The binder covers a largely nonpolar patch on the ascorbate-specific phosphotransferase enzyme IIB component, where a methionine-bearing helix lies beside two loops and charged side chains line the rim.

Target sequence: MISVLTVCGNGIGSSLMLKMKIEEICAENGIDAQVESIDFNAAQGRKADLIVTVKELAEQFDDKNVAIVRSYINKKKITEDVLEALKQAAQ

Starting minibinder, 66 residues: SPPSPRVEREAENIVRVLRDDVEEEGELKEVEEFVREYAREIGLSERDARELAREVVRRLREKLRQ

Backbone model:
Amino acid sequence: MISVLTVCGNGIGSSLMLKMKIEEICAENGIDAQVESIDFNAAQGRKADLIVTVKELAEQFDDKNVAIVRSYINKKKITEDVLEALKQAAQ
Amino acid sequence: SPPSPRVEREAENIVRVLRDDVEEEGELKEVEEFVREYAREIGLSERDARELAREVVRRLREKLRQ
Repeated sequence: MISVLTVCGNGIGSSLMLKMKIEEICAENGIDAQVESIDFNAAQGRKADLIVTVKELAEQFDDKNVAIVRSYINKKKITEDVLEALKQAAQ
Repeated sequence: SPPSPRVEREAENIVRVLRDDVEEEGELKEVEEFVREYAREIGLSERDARELAREVVRRLREKLRQ
């Protein structure tokens, strides 16, 4: 089981939408993940196997494993952006 | 009648986040489903959740038709 944090800059609601998509992708690909939506400041103090976020915020994380998404709703684009990182984290 | 202030605020936020993300009419059914589930997670009543989803979809559809 891996821990995943979803983080975005449009308030907690946007990271929750992204959490829901990541949960769908993990379930469809047999990846055992605990996904949690969290704000940027709280994410700085947390350990996780992967942080899924947007480009603007990814640049502000240091020494963390980050995947960058281009979309909050398009599952094909999100899958392209995160699936390899999810699989590597789950190894 | 007009949406409650909370529903209006949430609709504005969701539309702002998704307007550049949604590219075609076929995606609106998925948006509706997500908005209803999101509304439940943030504690909206079923009535407000339905109204929020309806309003978000309406605004995104209008954007697609421009």

Every structure and outcome here is computed, and none is measured.

The first candidate carries F34→M in binder helix 2, where the phenylalanine rests against target M20, K21 and I73. This binder should bind about as avidly as the running best, the starting design, which stays. Methionine reaches target M17 and I73, so a flexible nonpolar chain can apparently stand in for the ring.

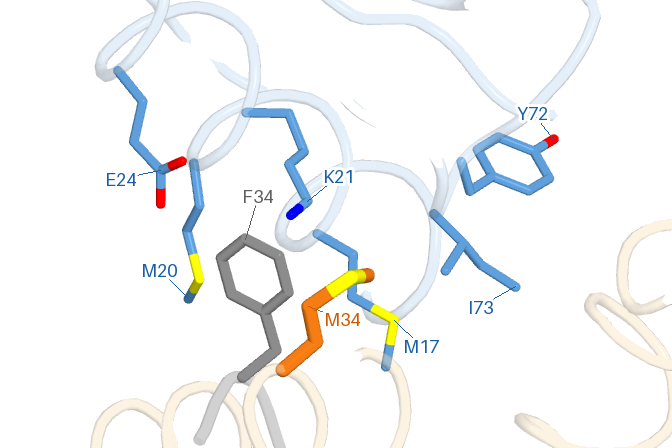
F34→M near target M17, M20, K21 and I73, with the old side chain gray, the new one orange and target residues blue. Each close-up shows one of several predicted models, with close polar atoms joined by dashes; the text counts only contacts that most of the models share.

L18→I alters a helix 1 leucine that only grazes target Y72 and I73. Relative to the running best, the edit is predicted to favor complex formation, and it is kept. Isoleucine settles against target I73, and binder Y38 and E41 gain packing on the target helix, though some other contacts lapse, including a salt bridge from binder E30 to target K21. The branched side chain may reseat the binder.

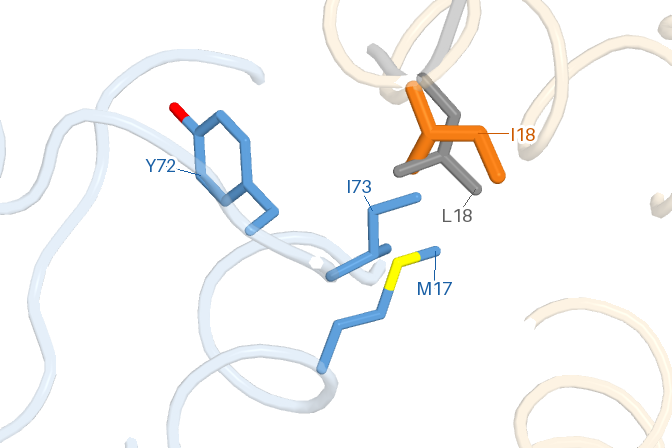
L18→I beside target M17, Y72 and I73.

Y38→F removes the hydroxyl from a helix 2 ring lying on target G13, L16, M17 and M20. On evaluation, this binder is expected to bind about as strongly as the running best, so tyrosine stays. Phenylalanine touches the same residues, suggesting that the ring does the work.

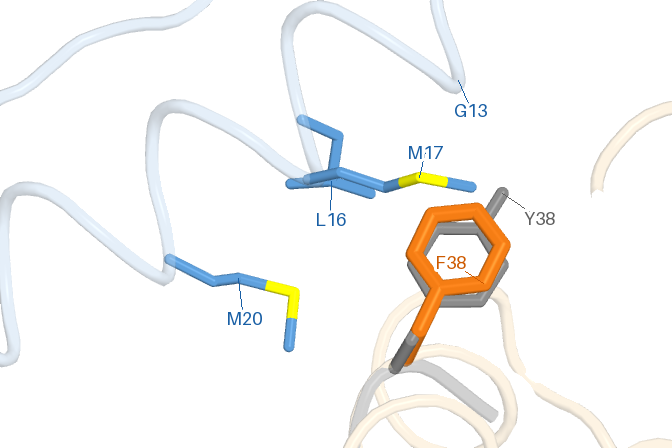
Y38→F beside target G13, L16, M17 and M20.

Y38→W offers that same stretch of target a larger ring. The variant is predicted to perform far worse than the running best. No reliable bound arrangement emerges, so the cause is uncertain, but tryptophan may be too bulky here.

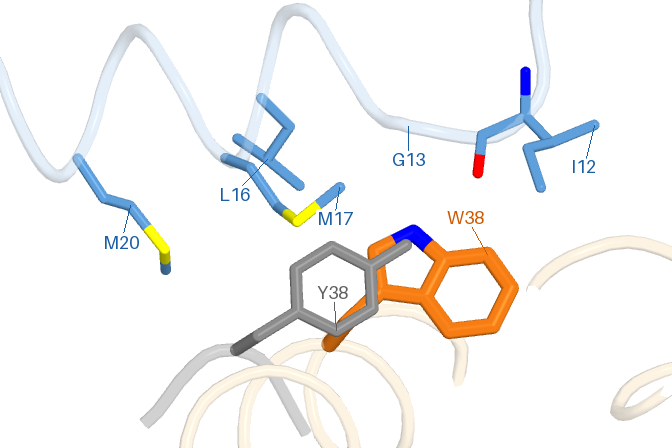
Y38→W near target G13, L16, M17 and M20.

E23→D shortens an acid on binder helix 1 that forms a salt bridge with target K77. In models of the complex, the variant binds about as favorably as the running best, and glutamate stays. Aspartate keeps the bridge, so either length seems to serve.

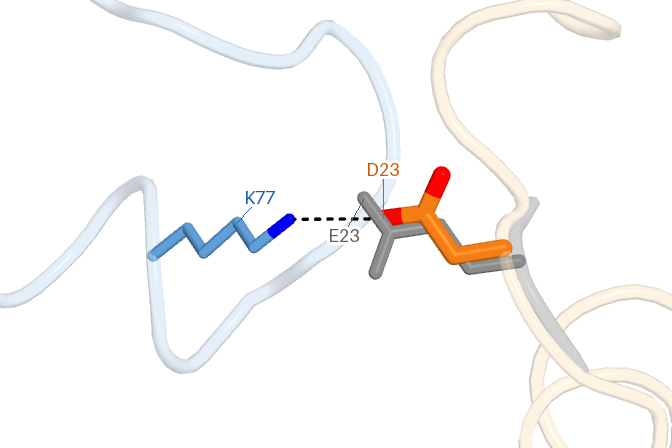
Binder E23→D beside target K77.

V17→I enlarges a helix 1 valine that now touches target S14 and Y72. The variant's affinity is estimated to be higher than that of the running best, and the edit carries forward. Isoleucine keeps both partners and adds target M17, probably filling spare room. Hydrogen bonds also appear from binder N13 to the backbone of target I12 and from binder R16 to target N10.

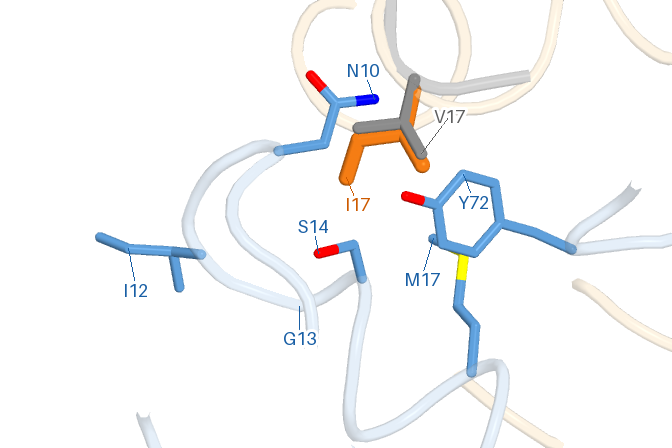
V17→I among target S14, M17 and Y72.

V31→A trims a helix 2 valine that merely brushes target I73. This binder should bind less avidly than the running best. Alanine still brushes I73, while binder R16 loses its hydrogen bond and binder D21 gains one. These contacts do not clearly explain the decline; valine may help brace the binder's helices.

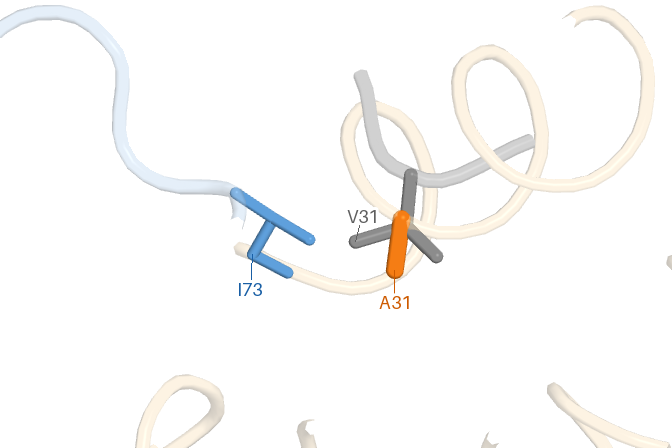
V31→A near target I73.

I18→R puts a charge where helix 1 leans on target I73. Relative to the running best, the edit is predicted to disfavor complex formation severely. The binder cannot be placed with confidence, perhaps because burying a long, charged side chain against nonpolar surface is costly.

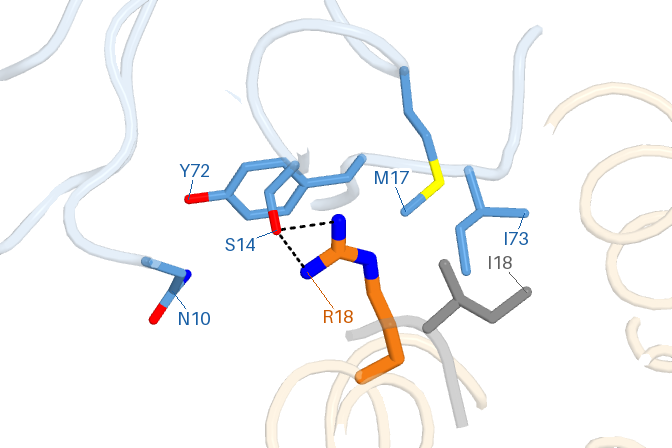
I18→R near target M17, Y72 and I73.

I17→T makes the helix 1 residue against target S14, M17 and Y72 smaller and more polar. This binder is computed to bind far more weakly than the running best. Threonine retains only Y72, and the hydrogen bonds from binder N13 and R16 vanish. Nonpolar bulk here probably steadies those neighboring bonds.

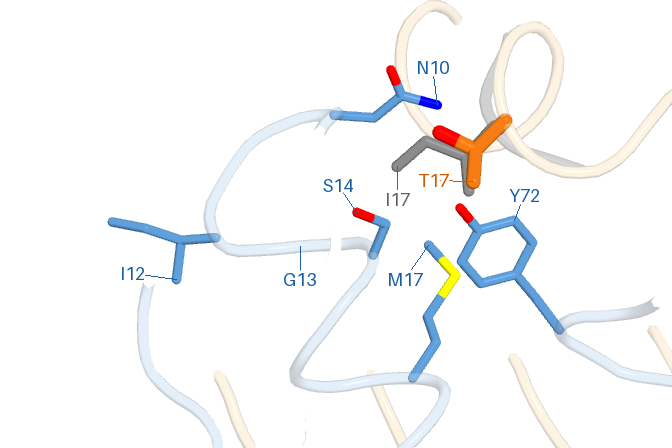
I17→T among target S14, M17 and Y72.

The next candidate combines N13→Y and I17→Y in helix 1 with Y38→F and I42→L in helix 2. Beforehand, N13 bonds to the backbone of target I12, I17 meets target S14, M17 and Y72, Y38 lies along the target helix, and I42 skims target L16. The variant is predicted to perform far worse than the running best and yields no trustworthy pose. The new tyrosines may crowd the interface, but no single edit can be blamed.

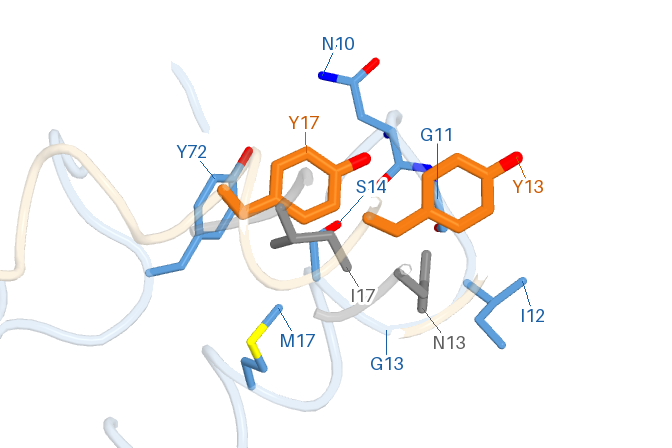
I17→Y and N13→Y near target I12, S14, M17 and Y72.

Y38→V replaces the ring spanning target G13, L16, M17 and M20 with a short, branched chain. In the modelled complex, the variant binds less favorably than the running best. Valine reaches only M17, and binder N13 loses its hydrogen bond. A six-membered ring seems the best fit among the sizes tried.

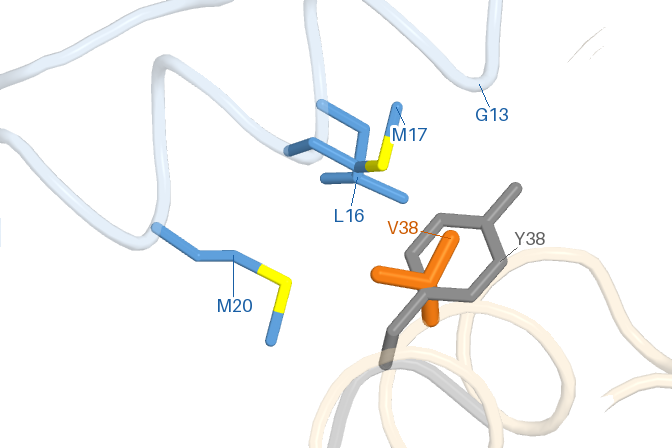
Y38→V beside target G13, L16, M17 and M20.

E41→R reverses the charge of a helix 2 residue resting on target M20. The estimated affinity is higher than that of the running best, and the edit is kept. Arginine lies across target L16 and M20 and forms a salt bridge with target E23, while binder E37 no longer sits near the like-charged target E24. These gains presumably outweigh arginine's closeness to the positive target K19.

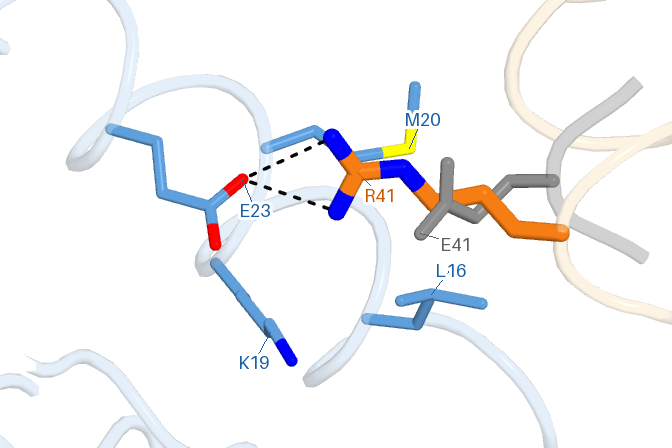
E41→R among target L16, K19, M20 and E23.

F34→A strips away the helix 2 ring that now contacts target M17, M20, K21 and I73. This binder should bind far less avidly than the running best. Alanine scarcely reaches M20 and K21, and binder I14 and I17 lose touch with target M17. New polar contacts elsewhere apparently cannot repay the lost packing.

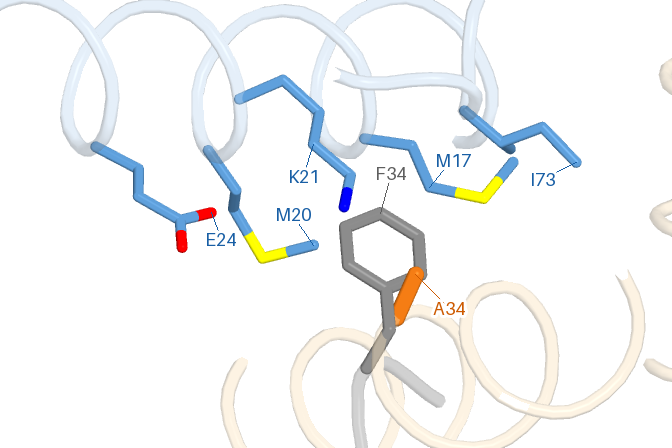
F34→A near target M17, M20, K21 and I73.

F34→W enlarges the ring amid those same target residues. Relative to the running best, the edit is predicted to disfavor complex formation sharply. Tryptophan keeps target M20 and K21 but loses M17 and I73. The tolerated methionine holds that latter pair and alanine does not, so bridging them is likely this position's main job.

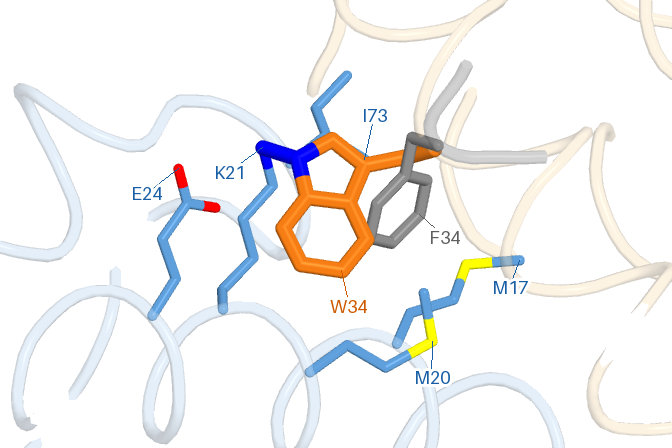
F34→W near target M17, M20, K21 and I73.

Another candidate joins I14→V, E24→R and E25→D in binder helix 1 with E27→L in helix 2. The isoleucine touches target M17, while the glutamates have no steady target partner. On evaluation, this binder is expected to bind more strongly than the running best, and all four edits carry forward. V14 keeps target M17, D25 hydrogen-bonds to target N74 and pairs with K77, and L27 covers target I73 and N74. R24 sits near the like-charged target K77. The added packing and polar bonds plausibly outweigh that repulsion, though no edit is tested alone.

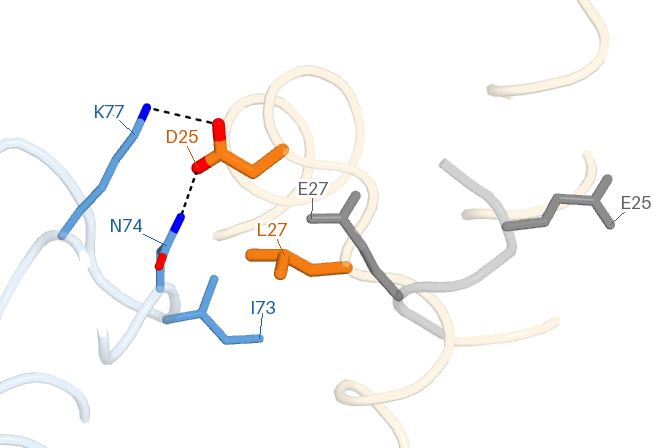
E25→D and E27→L near target I73, N74 and K77, with the old binder laid onto the new pose.

N13→M, R16→H and D25→Y in helix 1 come together with R41→I in helix 2. The old residues make polar contacts with, respectively, the target's I12 backbone, N10, N74 and K77 together, and E23. The variant is predicted to perform far worse than the running best, and no dependable complex emerges. Losing so many polar anchors at once may be the cause, but their shares cannot be separated.

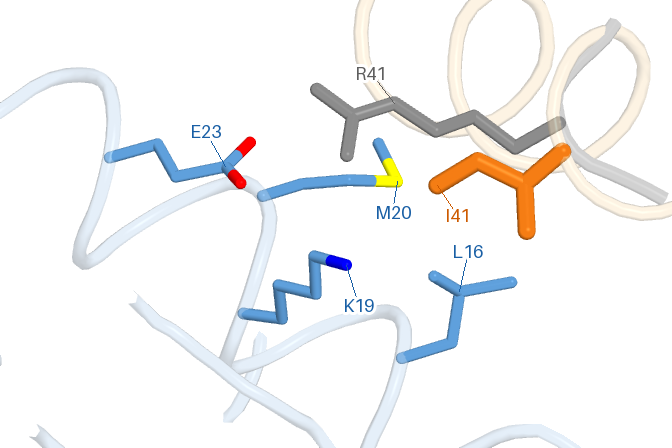
R41→I near target L16, K19, M20 and E23, with the variant laid onto the earlier design's pose.

The best design overall carries I14→V, V17→I, L18→I, E24→R, E25→D, E27→L and E41→R. It is predicted to bind far better than the start, through a confidently modelled interface.

Final sequence: SPPSPRVEREAENVVRIIRDDVERDGLLKEVEEFVREYARRIGLSERDARELAREVVRRLREKLRQ

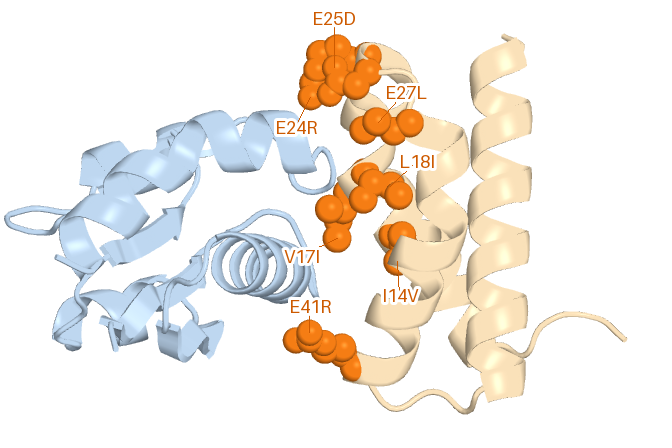
The final complex, with the target pale blue, the binder pale orange and side chains that differ from the start as orange spheres.

The predictions favor a closely fitted nonpolar core over target M17, M20, Y72 and I73. On the binder, that means isoleucine at 17 and 18, phenylalanine or methionine at 34, and tyrosine or phenylalanine at 38, with valine preferred to alanine at 31.

Around the core, they favor arginine at binder 41, facing target E23, and designs that retain the hydrogen bonds from binder N13, R16 and D21 to the target loops. Aspartate at binder 25 and leucine at 27 suit target I73, N74 and K77, though their support comes only from a group of edits. The predictions argue against tryptophan or small side chains at binder 34 and 38, threonine at 17, arginine at 18, and removing several polar anchors together.